# Side-chain changes in a minibinder designed against DinB

The target was the putative damage-inducible protein DinB from Chloroflexota.

Target sequence: MAPPFSLELIRFMAAFQDWANERILRAAVEAGPEAAAARIPGSYGDGSLHALLAHVVASERHWLRRWLGDAEAKLDGPATWPTLEAVREAWEAGRGELARFFAELDEERLRGTVRYRRNQPPVPDARPLWQLILHVFNHSTHHRAEAAAILTTIGRPPESVDLIDYIRRDG

Starting binder sequence: SEEQRRGYELGEEIYDEAVRQHAEALAASGITSEAGKRAEFDRTLQSLFARYPEFESYARIYLDD

Modelled complex:
Amino acid sequence: MAPPFSLELIRFMAAFQDWANERILRAAVEAGPEAAAARIPGSYGDGSLHALLAHVVASERHWLRRWLGDAEAKLDGPATWPTLEAVREAWEAGRGELARFFAELDEERLRGTVRYRRNQPPVPDARPLWQLILHVFNHSTHHRAEAAAILTTIGRPPESVDLIDYIRRDG
Amino acid sequence: SEEQRRGYELGEEIYDEAVRQHAEALAASGITSEAGKRAEFDRTLQSLFARYPEFESYARIYLDD
């Protein structure tokens, strides 16, 4: 049975993910090293821009490991990349593997089951790949919104990371 | 900062301990239902957070899938 959406849609959203991540990470780095500690109380982790952006990158890498068969993949914490520059560099370093993953997908794989250990509770789970891919796109979107809010609060509003602006990128 | 980095590291240690305690509790209890596993992990987390309340937010980093 075919998945409820096409490879074209998945690849379009993956390209948007890449575009939006590049833009938010660039804005964070350009805001300067002191921006790493900027925060909004109640936001993800300790509320800091650094924790949010490290998590966006870590989560993307974590899920890719799971999709590639590492059922016991562990989520990297923000201490793995001590600066916003290090976070951006880690994201850039992983782009090729992630792009290749999406380029090599087919409908059979999208329908297929990924087996992995959840983080909460830490027990086995099994879900269709297409649902997990949508999760990553949605997960990154709301954390990028949190990061954009923090940057705006410190007087450094980023350029848009909204899907409609990606759609309109060429005019 | 040094304090922020320490928080990240201690948060990870707390999460890793919760994973270990959860595995031991499941083995000892024979809990097999999804709801039971979730309830047990919540109990384990709340116990650790009560002991280390200033690091709860840091440990919660590792819960997010």
């Amino acid at each position: 049975m075919a998945p409820p959406f096409s490879l074209e849609l998945i690849r379009f959203m993956a390209a948007f993910q890449d575009w939006a991540n590049e833009r938010i990470l660039r804005a964070a780095v350009e805001a300067g090293p002191e921006a790493a500690a900027a925060r909004i109380p109640g936001s993800y982790g300790d509320g800091s821009l650094h924790a949010l952006l490290a998590h966006v990158v870590a989560s993307e890498r974590h899920w890719l490991r799971r999709w590639l068969g590492d059922a016991e993949a562990k989520l990297d914490g923000p201490a793995t990349w001590p600066t916003l520059e290090a976070v951006r560099e880690a994201w850039e370093a992983g782009r090729g593997e992630l792009a290749r993953f999406f380029a090599e997908l087919d409908e059979e794989r999208l329908r297929g089951t990924v087996r992995y250990r959840r983080n909460q509770p830490p027990v086995p789970d099994a879900r269709p790949l297409w649902q997990l891919i949508l999760h990553v796109f949605n997960h990154s979107t709301h954390h990028r919104a949190e990061a954009a809010a923090i940057l705006t609060t410190i007087g450094r509003p980023p350029e848009s990371v909204d899907l409609i602006d990606y759609i309109r990128r060429d005019g | 900062s040094e304090e922020q980095r320490r928080g990240y590291e201690l948060g990870e240690e707390i999460y890793d301990e919760a994973v270990r305690q959860h595995a031991e509790a499941l083995a000892a209890s024979g809990i097999t239902s999804e709801a039971g596993k979730r309830a047990e992990f919540d109990r384990t987390l709340q116990s650790l957070f009560a002991r280390y309340p200033e690091f709860e937010s840091y440990a919660r980093i590792y819960l997010d899938d």

All structures and effects described here were computed by structure prediction, not measured, and may not reflect real binding.

1. The first variant combined Y8L and D64L. The binder's Y8 had rested against the target's H50, A51, P78 and A79, while D64 had hydrogen-bonded to target histidines H55, H139 and H143. Predicted association was strongly disfavored relative to the starting design, which remained the running best. No reliable placement emerged, perhaps because leucine cannot supply those hydrogen bonds.

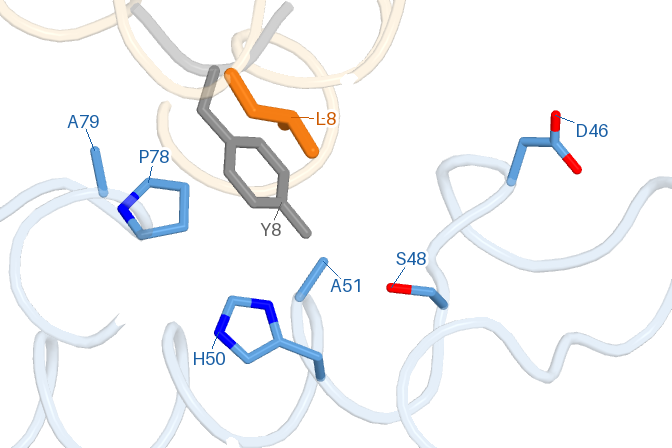
Y8L near target H50, A51, P78 and A79, with the old side chain gray, the new one orange and target residues blue. These views use one predicted model apiece and draw its polar contacts as dashes; the text follows the consensus of the predictions, so the two can differ.

2. F41L and I61V altered residues lying against target Q120–P122 and against Y44, G45 and P78, respectively. The modelled grip loosened, and both were dropped. L41 kept its partners, but V61 retained only Y44, suggesting that valine was too short.

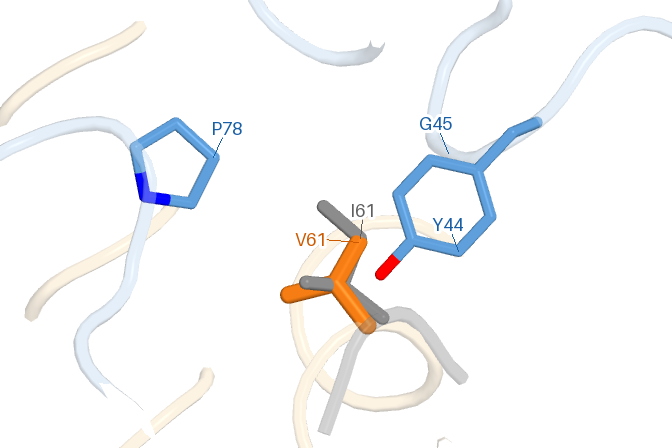
I61V beside target Y44, G45 and P78.

3. D42Y and L63S replaced an aspartate that grazed target Q120 and a leucine packed against it. The predicted interaction was far weaker than the running best's, so neither was kept. Without a dependable pose, added bulk and lost packing could not be told apart as causes.

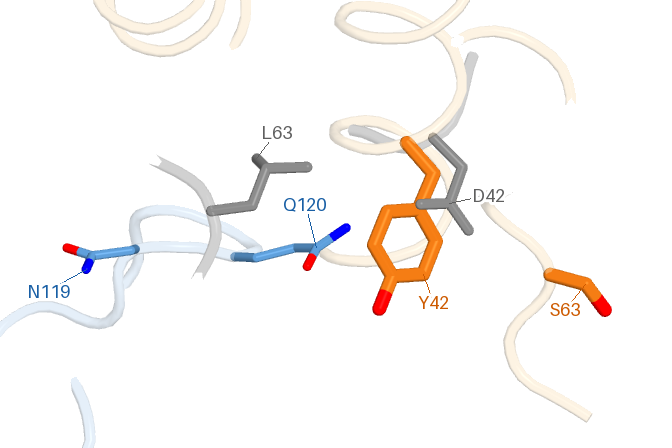
D42Y and L63S, overlaid on the earlier pose, near target N119 and Q120.

4. I61F came with D65E. I61 had contacted target Y44, G45 and P78; the terminal D65 had engaged W63, R66, N119 and H135. The binder was predicted to attach more firmly and became the running best. F61 reached target H55, L75 and G77, while E65 preserved the R66 salt bridge and added S59 and R118. Either extension could have helped.

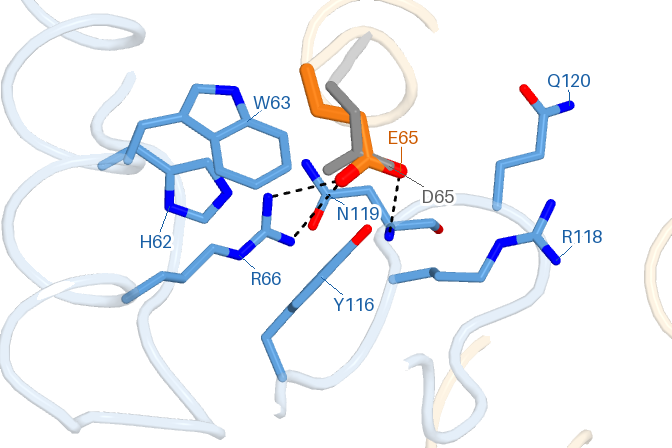
D65E among target W63, R66, R118 and N119.

5. L26I and L63T changed leucines that brushed target V123 and leaned on Q120, respectively. Computed affinity fell far below the running best's, and both were discarded. I26 made no lasting contact, while T63 added a hydrogen bond to Q120. Elsewhere, the binder lost packing on target A79 and V123, possibly reflecting a shifted fit.

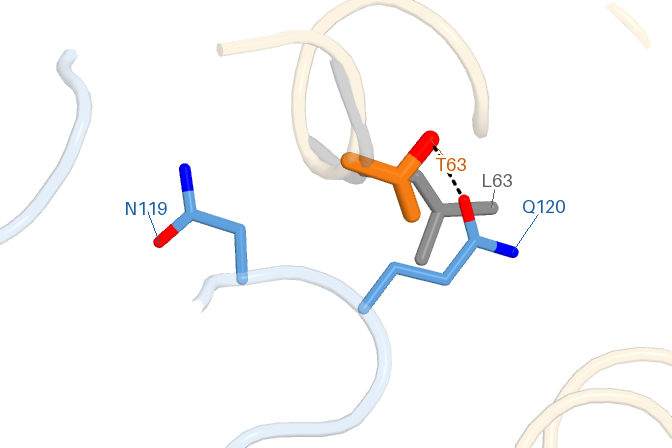
L63T beside target N119 and Q120.

6. F41N and E65F removed the ring covering target Q120–P122 and the acid paired with R66. Predicted association was heavily disfavored, and the running best stood. The model found no convincing pose, plausibly because a nonpolar patch and a salt bridge were sacrificed together.

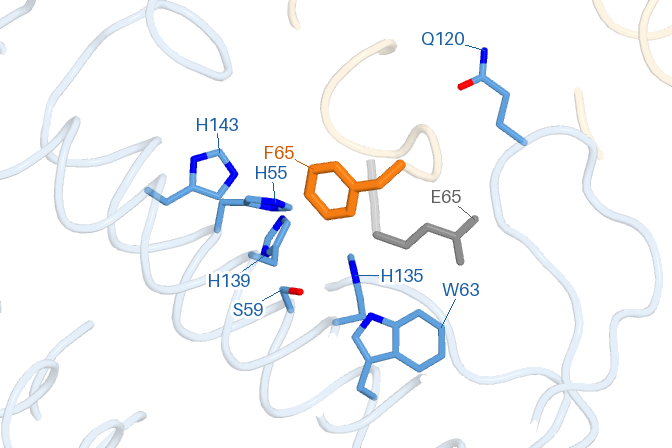
E65F, overlaid on the earlier pose, near target H55, W63 and H135.

7. Q4E accompanied the reversion E65D. Q4 had hydrogen-bonded to target D46, and E65 had contacted S59, W63, R66, R118, N119 and H135. The modelled grip tightened, making this the running best. E4 formed a salt bridge with target R39, a plausible source of the gain, although D65 also regained a hydrogen bond to N119.

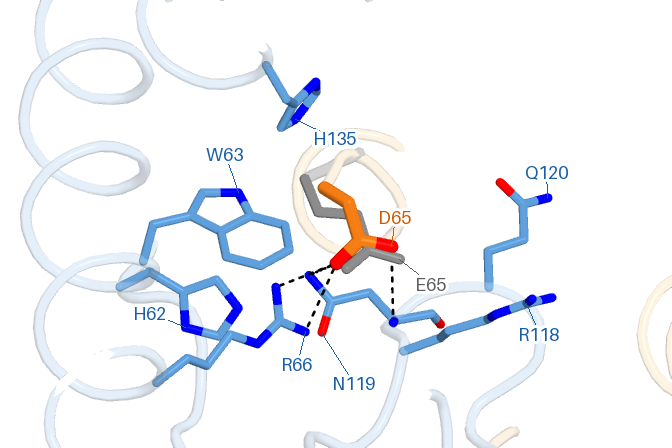
E65D among target W63, R66, N119 and H135.

8. Y62R was paired with D65E. Y62 had lain on target G77, and D65 had bonded to W63, R66, N119 and H135. The predicted interaction was much weaker, and neither change survived. R62 turned to target N119, while E65 repeated its earlier contacts. Since glutamate had already been accommodated, exchanging the ring for a positive charge seemed the likelier cause.

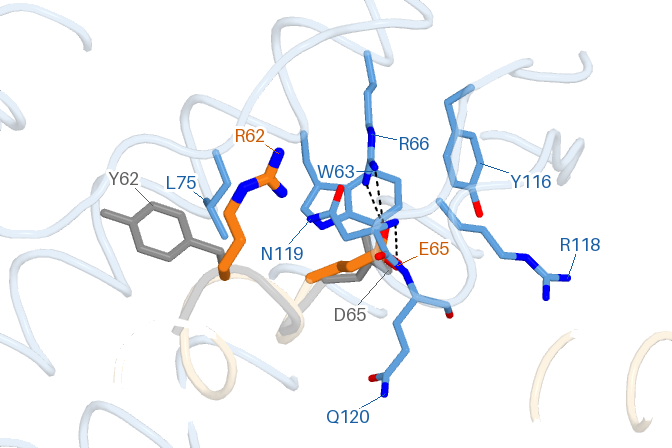
Y62R and D65E near target R66, L75 and N119.

9. R5Y and Y15T altered residues touching target A79 and N119, respectively. The binder was expected to attach less firmly, so both were rejected. Y5 still met A79, but T15 lost tyrosine's packing and its hydrogen bond to the N119 backbone, probably for lack of reach.

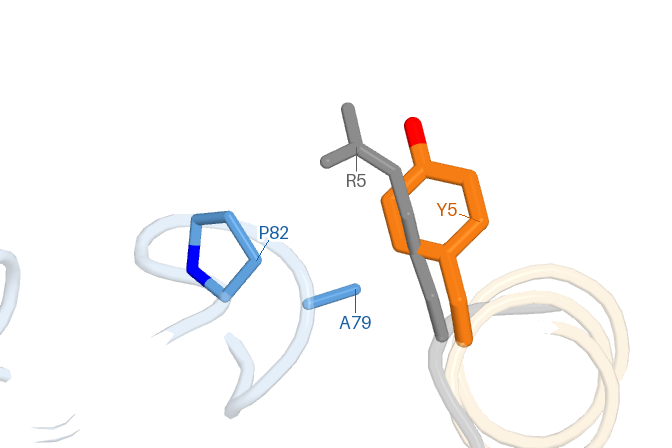
R5Y near target A79 and P82.

10. V19W and L26W enlarged residues that sat on target P122 and skimmed V123. Predicted affinity dropped sharply, leaving the running best unchanged. W19 added target R117 and W26 packed against V123, so the contacts did not explain the loss.

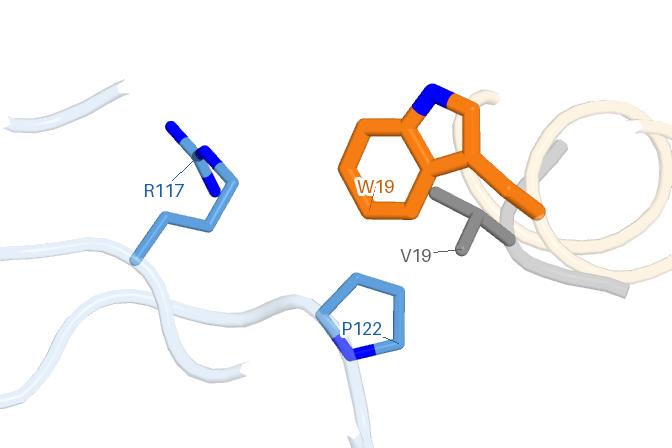
V19W beside target R117 and P122.

11. S57A joined D65E. S57 had only brushed target G45 and D46, whereas D65 had engaged W63, R66, N119 and H135. Predicted association was on par with the running best, which was retained. A57 remained peripheral and E65 kept the R66 salt bridge, suggesting that either acid could serve.

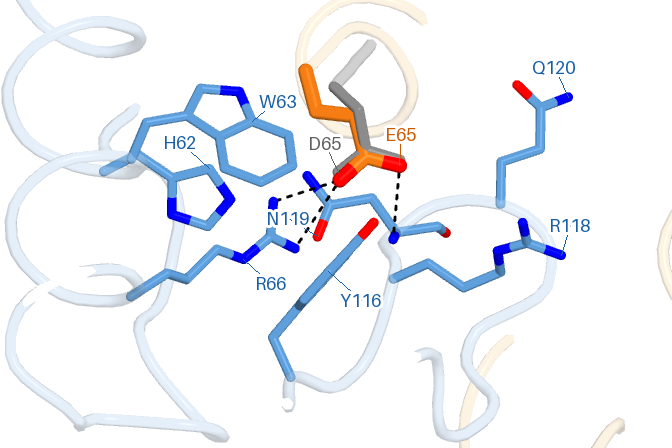
D65E among target W63, R66, R118 and N119.

12. G30D changed a loop glycine with no lasting target contact, and S57A the serine near target G45 and D46. The modelled grip loosened, and neither was adopted. Neither new residue held the target, and the binder's F61 slipped off G45 and G47. As S57A had appeared tolerable, losing glycine's backbone flexibility may have mattered.

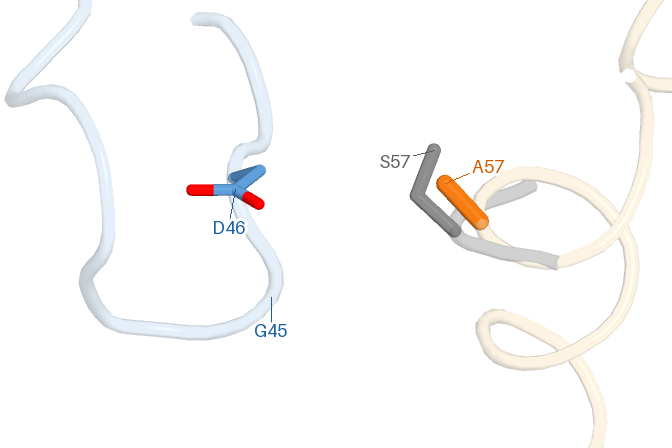
S57A near target G45 and D46.

13. E4Q and Y8L replaced the partner of target R39 and the ring on A51 and P78. The predicted interaction was far weaker, and both were set aside. Q4 merely grazed target D46, while L8 contacted P78 and A79 but left A51. Losing the salt bridge and the broad ring could each have contributed.

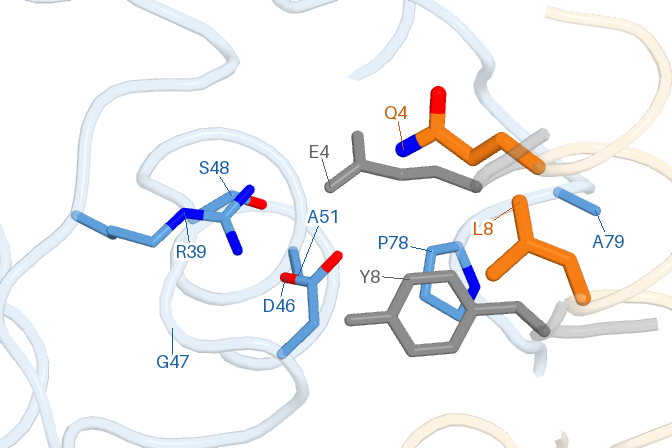
E4Q and Y8L near target R39, D46, A51 and P78.

14. E9W and H22L altered a glutamate at the edge of target A79 and a histidine against P121 and P122. The binder was predicted to attach much less firmly, and neither was retained. W9 found no stable partner and L22 kept only P122, perhaps because a flat ring suits adjacent prolines better.

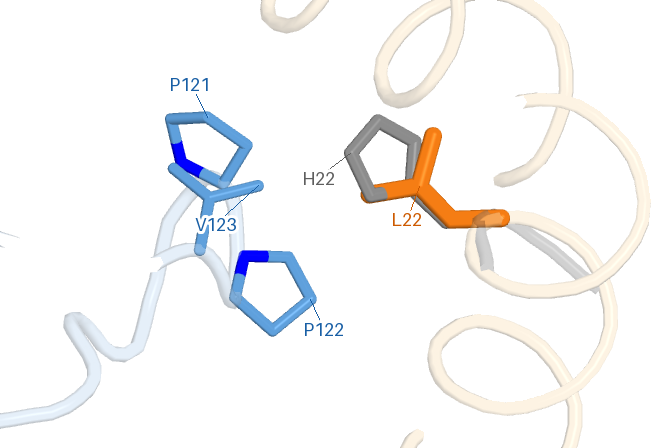
H22L beside target P121, P122 and V123.

15. Y8L returned with D65M. Y8 had covered target A51 and P78, and D65 had paired with R66 and N119. Computed affinity showed a large loss, so the running best stayed. L8 held only P78. M65 kept backbone hydrogen bonds and touched target H55, but lost R66 and N119, as might be expected without a carboxylate side chain.

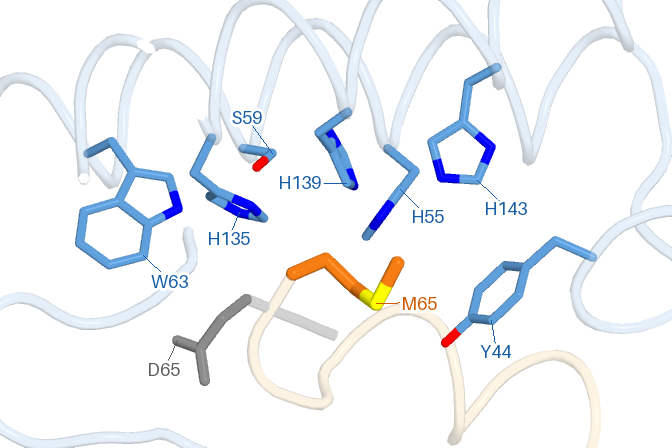
D65M among target H55, S59, W63 and H135.

16. R60F came with D64N. The R60 backbone had bonded to target Y44, and D64 to H55, H139, H143 and N119. Predicted association was disfavored, and both were dropped. F60 packed on target Y44 and G45, while N64 bonded to Y44 instead of the histidines. That cluster appeared to prefer a carboxylate to a neutral amide.

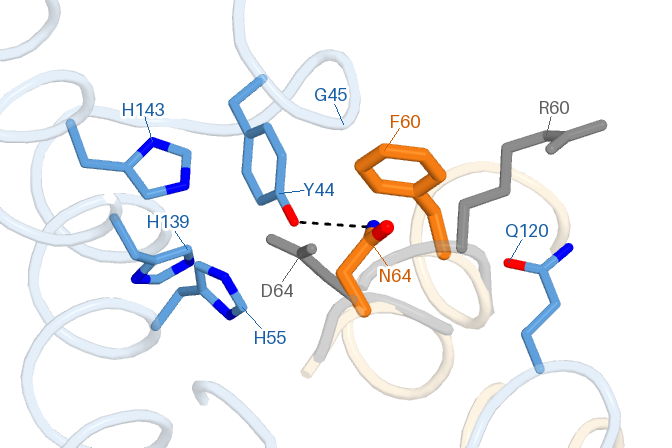
R60F and D64N near target Y44, H55, H139 and H143.

17. E4R reversed the charge paired with target R39, and L45A shortened a leucine just touching Q120. The modelled grip loosened greatly, and neither was kept. R4 bonded to target D46, S48 and H50 but lay near the positive R39, while A45 lost contact. Repulsion, or poorer packing within the binder, may have outweighed the new bonds.

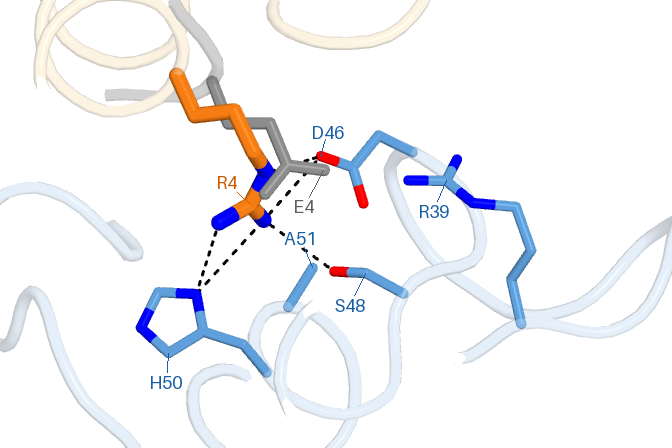
E4R among target R39, D46, S48 and H50.

18. F41Y and S57H modified the ring on target Q120–P122 and the serine skirting G45 and D46. The predicted interaction was much weaker, so the running best remained. Y41 and H57 gained hydrogen bonds to the backbones of target N119 and G45, respectively. However, the binder's D64 lost H143 and D65 its packing on W63, hinting that the added bulk disturbed the fit.

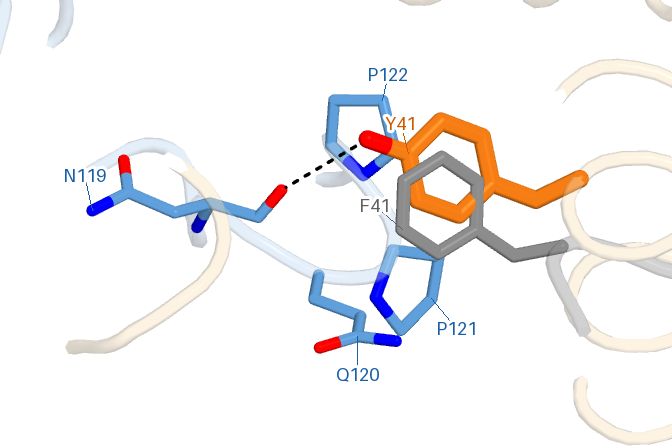
F41Y beside target N119, Q120, P121 and P122.

19. H22F accompanied F61I. H22 had rested on target P121 and P122, and F61 on Y44, G45, G47, A51, H55 and P78. The binder was predicted to attach about as firmly as the running best and did not replace it. F22 extended to target V123, while I61 retained only Y44, H55 and P78, so a gain may have offset a loss.

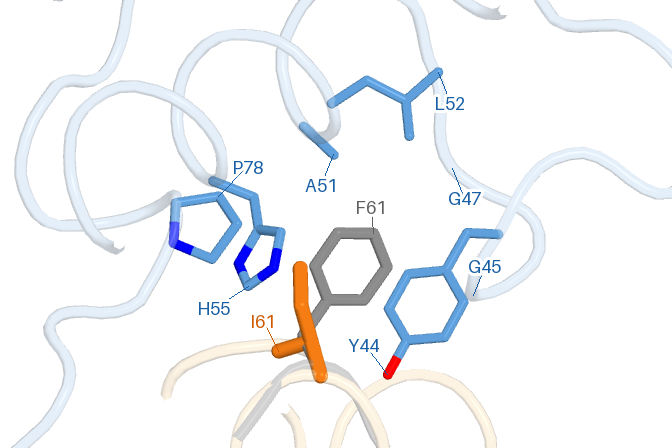
F61I among target Y44, G45, A51, H55 and P78.

The best design overall was variant 7, which differed from the start by Q4E and I61F. It had a confidently modelled interface and was predicted to bind far better than the starting design.

Final binder sequence: SEEERRGYELGEEIYDEAVRQHAEALAASGITSEAGKRAEFDRTLQSLFARYPEFESYARFYLDD

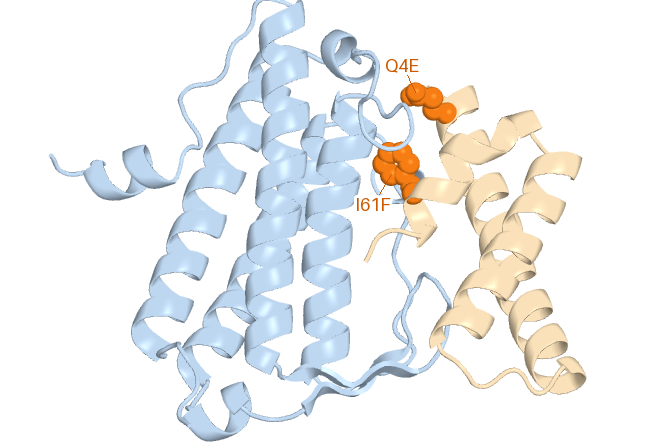
The final complex, with the target pale blue, the binder pale orange and side chains differing from the start as orange spheres.

Because changes always came in pairs, preferences at single positions remained inferences. The predictions favored an acidic binder tail: aspartate at 64 for target H55, H139 and H143, and aspartate or glutamate at 65 for R66. They also favored glutamate at 4, facing target R39. Binder E12 and D16 paired with target K74, and E34 with R118, although these were never varied.

Around these charges, the predictions favored large hydrophobic or aromatic side chains on the binder: phenylalanine or perhaps isoleucine at 61 between target Y44, H55 and P78; tyrosines at 8, 15 and 62 against P78, N119 and G77, respectively; and F41, L63 and a ring at 22 along target Q120–P122. They argued against neutralizing the acids, shrinking these packing residues, replacing G30 or adding tryptophans at 19 and 26. Extra contacts alone did not reliably improve predicted binding.